The target is a YozE SAM-like domain-containing protein from Gammaproteobacteria, and the sequence used may be one domain of it. Its site is mostly helical, with adjoining loops, and combines aromatic and aliphatic side chains with charged groups and exposed backbone.

Target sequence: MNEKTERYADEMFPSDYESWRYCIEGKCGQSLTPEFLQARIAILGDPHHEESRRFASLYGEPWREQVLAWFQRAADEAR

Starting antibody Fv: VH: QVQLVQSGAEVKKPGASVKVSCKASGYTFTSYSINWMRQAPGQGLEWMGWIETYIGNTTYADKFQGRVTFTLDTSISTAYMELSRLRSDDTAVYYCARAPAFIHAGIFDYWGQGTLVTVSS VL: DVVMTQSPLSLPVTLGQPASISCRSSQSLLAPQGRNLLHWYLQKPGQSPQLLIYLASNRESGVPDRFSGSGSGTDFTLKISRVEAEDVGVYYCMQFISLPGTFGQGTKLEIK

Predicted starting complex, target first:
């Protein structure tokens, strides 16, 4: 584990974009493909979707917005 | 109504394997990871790991690495836990529980009913 | 591994009286964003565990307001303002700041 990855290993709640990327790609093993990113943006960006509502209920609306922004940033960078 | 229904009790001999199923209903299966815990008789709870239901990636507690395998059948919204090379101290009730995908804060809001696995010679 | 220590392990309580359960961790459970990754579960007799309190102080839906959680860092408390018969069971605190996630030993609440 390199120094950057070691620093993020303890962040179950990511503190920044790079830590969040590590949570998805490293911890969960999920590649940030355009198809995956678009699916996540559609779900978390829809306030009426069951998952989006539960996410906001558990973690707060500001956190839902932050995570959505990270998905959107990753999608922009993949273009 | 969110529900996780597990397979029935199992009796196994040392050295065998057991596979426990966890069928989810009432929610979008791929929106939540499945975590596995166990509880030995008269004892506390122990976290075994999780599986991400979107692609099937797994994370195992080090204690179980090499003996446990989590799998999915997303067509029937079902997760599986297989534990191999069973020992008598693997006797426990095994639970599945869901948590939001991709953020692993340990918030297990719905649990299965539990599956007793008894390992005896 | 993070060690979670609960006290007391056995808690006999008179109906209608308050109850308090302590949970201490061997390291801080406070995430960089200010959330404590500490949760409380209740296992009623013969049942699977159920979520009571998440992120130290948030009550799960359907949990009566006589339950409250507090604390930060390494020292956490679950309180029941007036114990009812349906509160009988084993209470577990649980951390997920670090893998493997770990539970306290449990506190068995009984009516005396």
């Amino acid at each position: 584990m390199n120094e950057k990855t070691e620093r993020y290993a303890d962040e179950m709640f990511p503190s920044d974009y790079e830590s969040w990327r590590y949570c998805i790609e490293g911890k969960c093993g999920q590649s940030l493909t355009p198809e995956f990113l678009q699916a996540r943006i559609a779900i978390l960006g829809d306030p009426h979707h069951e998952e989006s509502r539960r996410f906001a209920s558990l973690y707060g609306e500001p956190w839902r917005e932050q995570v959505l922004a990270w998905f959107q940033r990753a999608a922009d960078e993949a273009r | 109504q969110v529900q996780l229904v597990q397979s029935g009790a199992e009796v196994k001999k040392p050295g065998a394997s057991v596979k426990v199923s966890c069928k989810a209903s009432g929610y979008t299966f791929t929106s939540y990871s499945i975590n596995w815990m166990r509880q030995a008789p008269g004892q506390g709870l122990e976290w075994m790991g999780w599986i991400e239901t979107y692609i099937g990636n797994t994370t195992y507690a080090d204690k179980f690495q090499g003996r446990v395998t989590f799998t999915l059948d997303t067509s029937i919204s079902t997760a599986y836990m297989e534990l191999s090379r069973l020992r008598s101290d693997d006797t426990a009730v095994y639970y599945c529980a869901r948590a939001p995908a991709f953020i692993h804060a340990g918030i297990f809001d719905y649990w299965g009913q539990g599956t007793l696995v008894t390992v005896s010679s | 591994d993070v060690v979670m220590t609960q006290s007391p392990l056995s808690l006999p309580v008179t109906l209608g009286q308050p109850a308090s359960i302590s949970c201490r961790s061997s390291q801080s459970l406070l995430a960089p964003q200010g959330r404590n990754l500490l949760h409380w579960y209740l296992q009623k007799p013969g049942q699977s565990p159920q979520l009571l309190i998440y992120l130290a102080s948030n009550r799960e839906s359907g949990v009566p307001d006589r339950f409250s959680g507090s604390g930060s860092g390494t020292d956490f408390t679950l309180k029941i303002s007036r114990v009812e018969a349906e509160d009988v069971g084993v209470y577990y605190c649980m951390q997920f700041i670090s893998l493997p996630g770990t539970f306290g030993q449990g506190t068995k609440l009984e009516i005396k």

All structures here are computed, and outcomes reflect predicted interface quality rather than measured affinity. Numbering runs sequentially along each chain, not by an antibody scheme, and binder residues are marked heavy or light. Each variant is made from, and compared with, the best design so far, called the template.

The first variant, light p.Ile97Leu in CDR-L3, is predicted to be harmless but brings no gain, so the starting design remains the template. Both isomers only graze target Asp10 and Met12, which may be why their branching matters little. A hydrogen bond from light Gln33 to the backbone of target Pro14 disappears without evident cost.

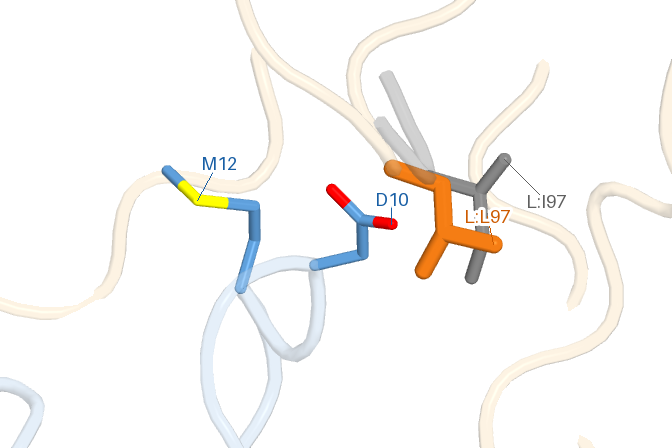
Light p.Ile97Leu is shown with the old side chain gray, the new one orange, and target Asp10 and Met12 blue. Each close-up shows one of several predicted models, with close polar atoms joined by dashes; some don't hold up in repeat predictions, and the text doesn't count them.

Combining heavy p.Ser31Asn in CDR-H1 with light p.Leu99Gln in CDR-L3 is inferior by the score, and neither is kept. Asparagine preserves the serine's hydrogen bond to target Glu51, and glutamine, like leucine, lies against target Met12. These contacts do not explain the decline, although elsewhere heavy Tyr32 loses its packing with target Arg54, as does heavy Ile103 with target Pro14.

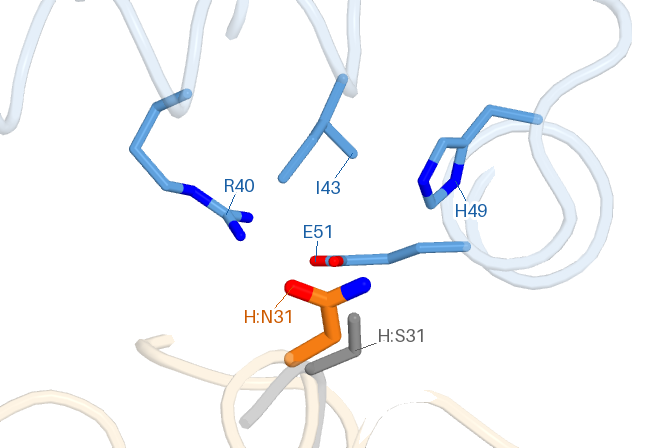
Heavy p.Ser31Asn is shown with target Arg40, Ile43, His49 and Glu51.

Light p.Arg35Met, in CDR-L1, scores about level with the template and is not adopted. Arginine rests against target Phe13 and Trp63 and donates a hydrogen bond to the backbone of target Tyr59. Methionine keeps the aromatic contacts without that bond, suggesting that the bond is dispensable when the rings stay covered.

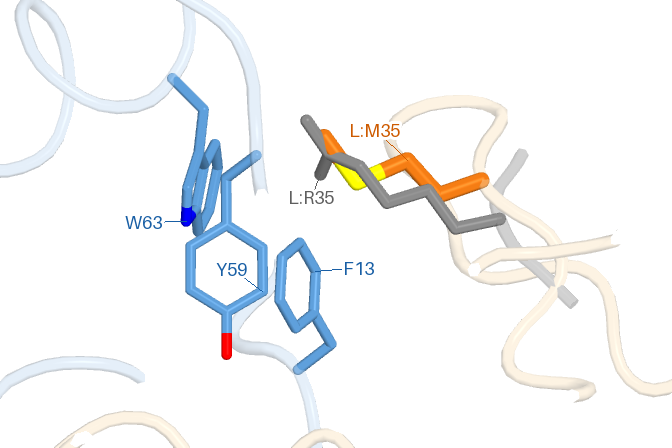
Light p.Arg35Met appears beside target Phe13, Tyr59 and Trp63.

Heavy p.Tyr32Arg in CDR-H1, together with light p.Arg35Leu, is predicted to be severely harmful and is discarded. The complex cannot be modelled reliably, so the new contacts are unknown. The tyrosine lies against target Arg54, which already has heavy Arg98 nearby, and another positive charge could be repelled. The shorter leucine might also cover target Phe13 and Trp63 less well.

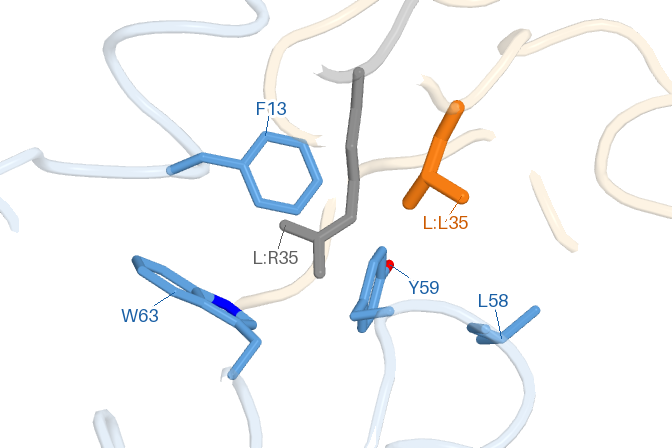
Light p.Arg35Leu is drawn with target Phe13, Leu58, Tyr59 and Trp63.

With heavy p.Asn57Ile in CDR-H2 and light p.Tyr54Asp in the framework, the variant is predicted to bind far more weakly, and the template stands. No dependable binding arrangement emerges. In the template, the asparagine hydrogen-bonds to the backbone of target Cys28, while the tyrosine bonds to that of target Ser57 and touches target Leu58. Isoleucine's side chain cannot form such bonds and aspartate lacks tyrosine's reach, so either could be responsible.

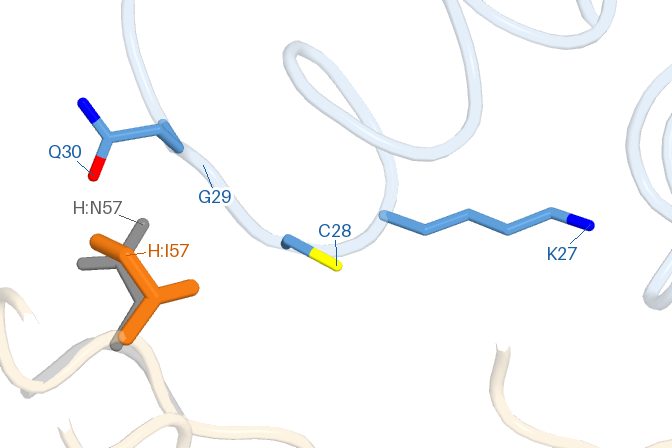
Heavy p.Asn57Ile is laid onto the template's pose beside target Lys27, Cys28, Gly29 and Gln30.

Heavy p.His104Phe, in CDR-H3, is predicted to be neutral and is left out. Histidine only brushes target Met12 and Cys28, whereas phenylalanine settles against both and reaches target Cys23. Light Leu55 also gains contact with target Tyr59, while heavy Ile103 parts from target Pro14. Added hydrophobic contact does not automatically improve a design.

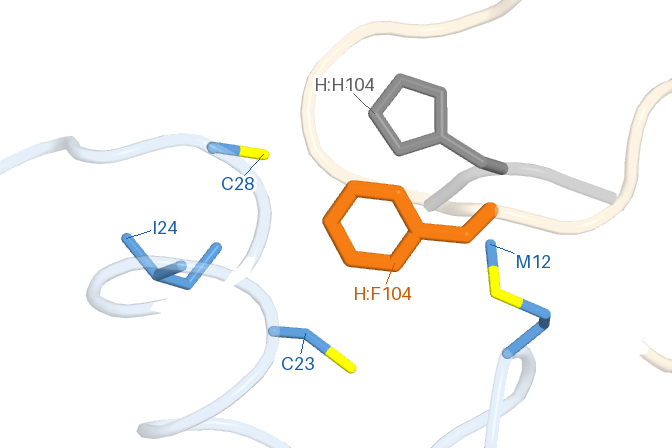
Heavy p.His104Phe is shown among target Met12, Cys23, Ile24 and Cys28.

The pair heavy p.Tyr54Thr, in CDR-H2, and light p.Arg35Val is predicted to be harmful and is dropped. Threonine trades the tyrosine's packing against target Gln30 and Phe36 for a hydrogen bond to that glutamine. Valine still touches target Phe13 but gives up the arginine's contacts with target Trp63 and Tyr59. Both side chains shrink, and lost coverage of aromatic surface is a plausible cause.

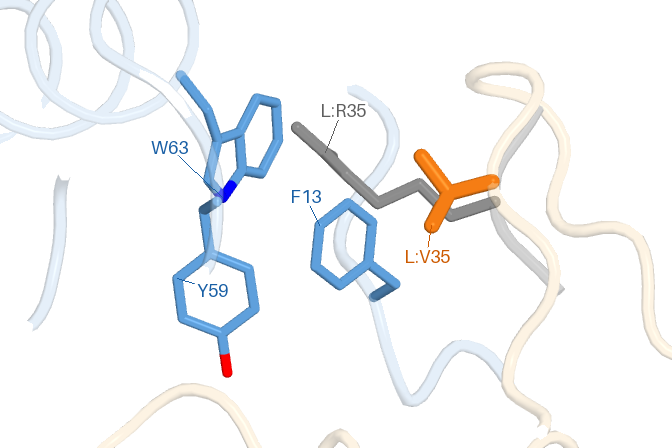
Light p.Arg35Val appears with target Phe13, Tyr59 and Trp63.

A variant carrying heavy p.Asn57His and, in CDR-L3, light p.Ser98Lys is superior by the score and becomes the template. Histidine moves the backbone hydrogen bond from target Cys28 to Lys27 and spreads over target Cys28 and Gly29, where a flat ring may suit the exposed main chain. Lysine just reaches target Asp10, whereas serine has no consistent partner. This comparison cannot divide the credit.

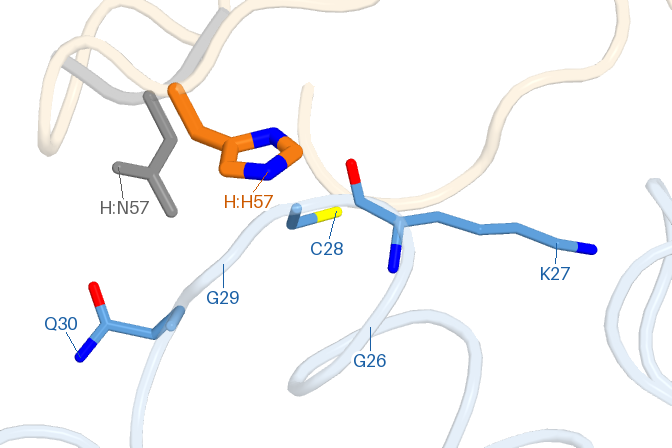
Heavy p.Asn57His is drawn beside the target segment from Gly26 to Gln30.

Heavy p.Tyr32Leu with light p.Leu99Trp is far inferior by the score and is rejected. The model gives no trustworthy placement of the antibody. In the template, the tyrosine only skims target Glu50 and Arg54, and light Leu99 sits against target Met12. Tryptophan may be too bulky there, or the tyrosine may matter more than its contacts suggest.

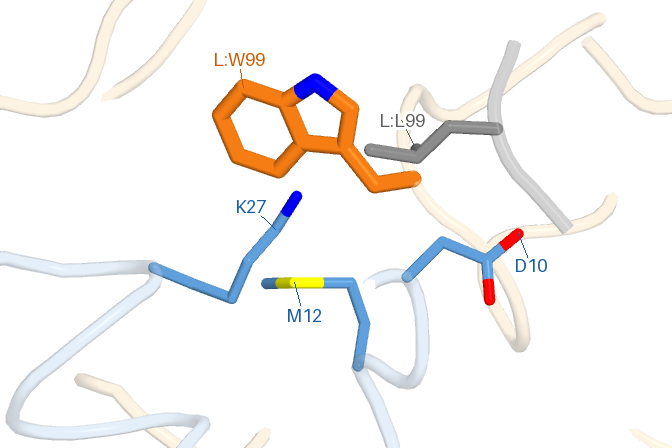
Light p.Leu99Trp is shown with target Asp10, Met12 and Lys27.

The heavy p.Pro100Leu variant, altered in CDR-H3 alone, is predicted to bind more tightly and takes over as template. Proline contacts target Leu58, whereas leucine reaches target Phe55 and leaves heavy Ile107 to take up the vacated contact. The longer nonpolar side chain probably fills this hydrophobic helical surface better, although releasing proline's backbone constraint may contribute.

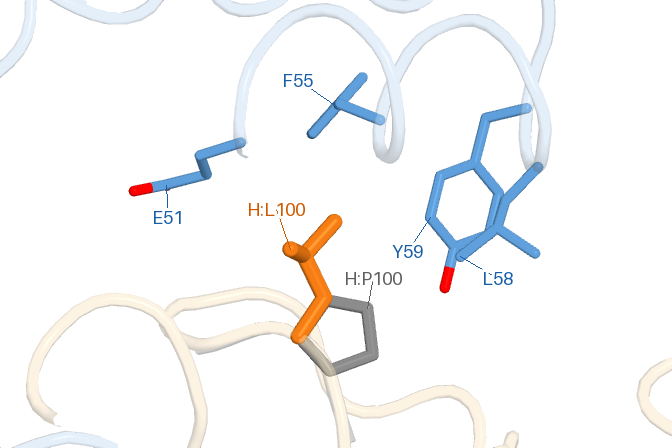
Heavy p.Pro100Leu appears among target Glu51, Phe55, Leu58 and Tyr59.

The reversion light p.Lys98Ser is predicted to be harmless, with no advantage, so the template keeps its lysine. That lysine now forms a salt bridge with target Asp10, while serine merely grazes target Met12. The bridge seems to add little, which points to heavy His57 as the likelier source of the earlier paired gain.

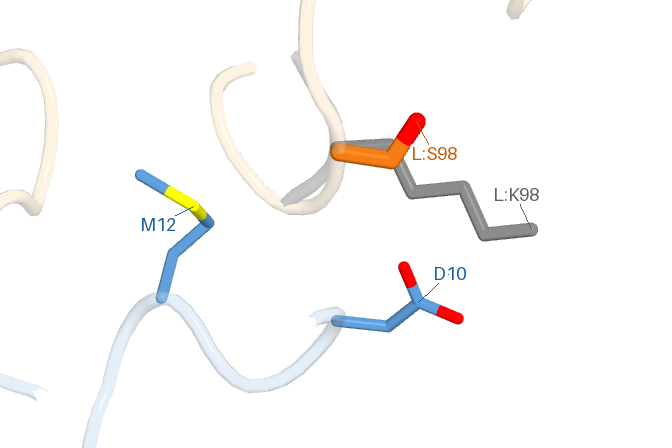
Light p.Lys98Ser is drawn with target Asp10 and Met12.

Introducing heavy p.Ile55Tyr in CDR-H2 and light p.Leu99Lys gives a variant predicted to bind more weakly, and it is set aside. Isoleucine touches target Gly29 and Gln30, but tyrosine retains only the glutamine. Lysine abandons the leucine's contact with target Met12 and finds no lasting replacement, perhaps because its charge suits that nonpolar neighbour poorly. Either loss could matter.

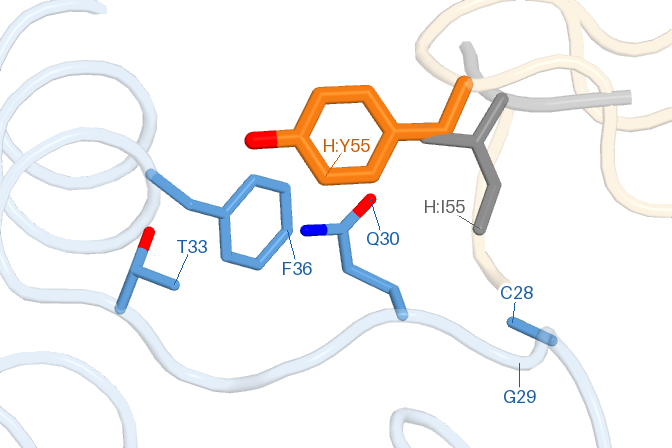
Heavy p.Ile55Tyr is shown with target Cys28, Gly29, Gln30, Thr33 and Phe36.

Heavy p.His57Gln plus light p.Gln33Phe, in CDR-L1, is inferior by the score, leaving the template unchanged. The new glutamine stays against target Cys28 and Gly29 but lacks histidine's bond to the backbone of target Lys27. Phenylalanine keeps target Trp63 while losing target Phe13 and a backbone hydrogen bond to target Pro14. The cost may arise at either site.

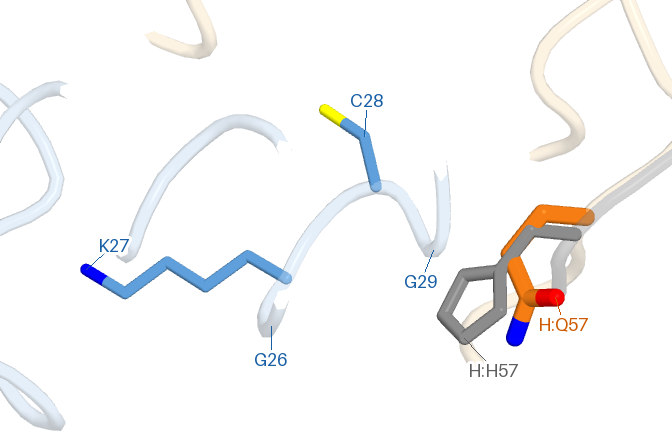
Heavy p.His57Gln appears beside target Gly26, Lys27, Cys28 and Gly29.

Together, heavy p.Glu52Ile in CDR-H2 and heavy p.His104Leu are predicted to be helpful, and both enter the template. Isoleucine meets target Cys28 as glutamate does, without the charge. Leucine keeps the contacts that histidine now makes with target Met12 and Cys28 and adds target Lys27. Heavy Leu100 and Phe102 also gain target Glu51 and Gln30, respectively. Since phenylalanine brings no benefit at heavy position 104 in an earlier template, any contribution from leucine may depend on shape as well as hydrophobicity.

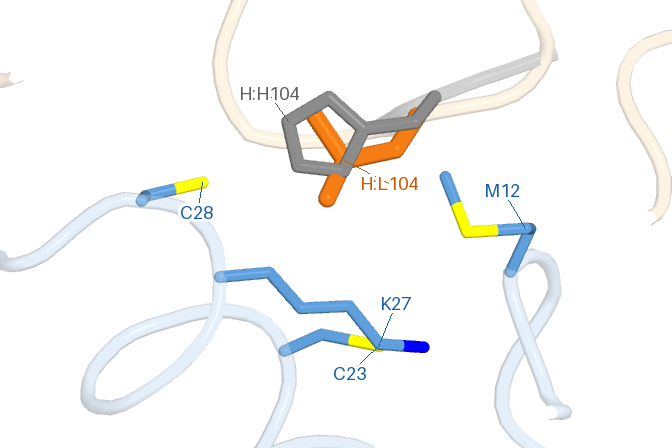
Heavy p.His104Leu is drawn among target Met12, Cys23, Lys27 and Cys28.

The next variant joins heavy p.Ile55Asn to light p.Pro32Ser, p.Arg35Phe and p.Leu99Gln; it is superior by the score and becomes the template. Asparagine replaces isoleucine's packing with hydrogen bonds to target Gln30 and the backbone of target Cys28 and Gly29, as suits a small amide beside exposed peptide groups. Phenylalanine exchanges arginine's backbone bond for packing against target Tyr59, retaining target Phe13 and Trp63. Serine, in CDR-L1, keeps proline's contact with target Ser15 but not Glu11, and glutamine stays on target Met12. The new hydrogen bonds are an attractive explanation, but no substitution is isolated.

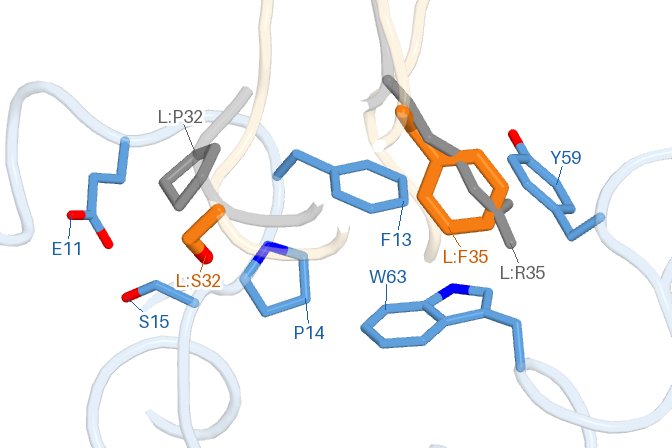
Light p.Arg35Phe and p.Pro32Ser are shown with target Glu11, Phe13, Pro14, Ser15, Tyr59 and Trp63.

The double reversion heavy p.Ile52Glu and light p.Phe35Arg leaves the score essentially unchanged and is not carried forward. Glutamate still touches target Cys28, and arginine regains the backbone bond to target Tyr59 in place of ring packing. Unless opposing effects cancel, the earlier gains probably owe more to heavy Leu104 and to the substitutions that accompany light Phe35.

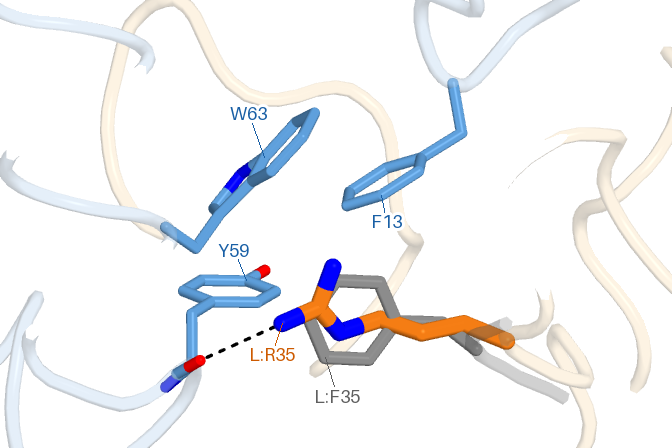
Light p.Phe35Arg appears with target Phe13, Tyr59 and Trp63.

The best design overall carries heavy p.Glu52Ile, p.Ile55Asn, p.Asn57His, p.Pro100Leu and p.His104Leu, with light p.Pro32Ser, p.Arg35Phe, p.Ser98Lys and p.Leu99Gln. It is far superior to the start by the score, and its interface is predicted with confidence.

Final sequence: VH: QVQLVQSGAEVKKPGASVKVSCKASGYTFTSYSINWMRQAPGQGLEWMGWIITYNGHTTYADKFQGRVTFTLDTSISTAYMELSRLRSDDTAVYYCARALAFILAGIFDYWGQGTLVTVSS VL: DVVMTQSPLSLPVTLGQPASISCRSSQSLLASQGFNLLHWYLQKPGQSPQLLIYLASNRESGVPDRFSGSGSGTDFTLKISRVEAEDVGVYYCMQFIKQPGTFGQGTKLEIK

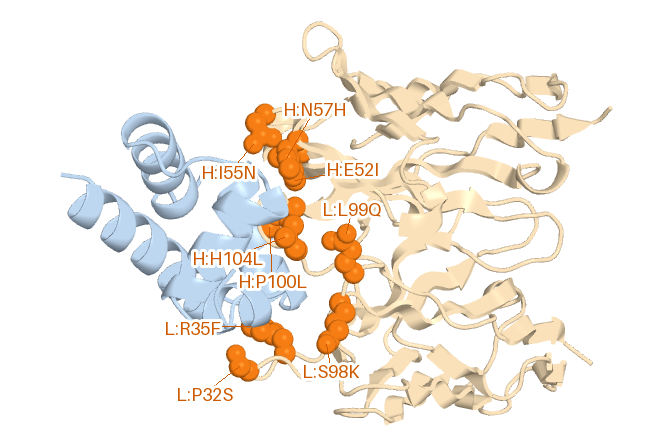
The whole final complex is shown with the target pale blue, the binder pale orange, and side chains that differ from the start as orange spheres.

Against this target, the predictions favor a nonpolar CDR-H3. Heavy Leu100, Ile103, Ala105 and Ile107 together cover target Phe13, Phe55, Leu58 and Tyr59, while heavy Phe102 and Leu104 meet target Cys28 and its neighbours. Of these, only heavy Leu100 is shown to help in isolation. Along target Lys27 to Gln30, the favored designs offer hydrogen-bonding side chains, heavy Asn55 and His57, and keep the ring of heavy Tyr54 against target Phe36. Target Arg54 is paired with acids, heavy Asp109 and light Glu60.

Light position 35 appears to need enough reach to span target Phe13 and Trp63, which arginine, methionine and phenylalanine all supply. Light position 99 keeps contact with target Met12 as leucine or glutamine, and heavy position 52 and light positions 97 and 98 tolerate the changes tried. The cautions all come from combined substitutions: the predictions disfavor replacing heavy Tyr32 or Tyr54 of either chain, shortening light position 35 to leucine or valine, placing lysine or tryptophan at light position 99, and giving up the backbone hydrogen bond made from heavy position 57.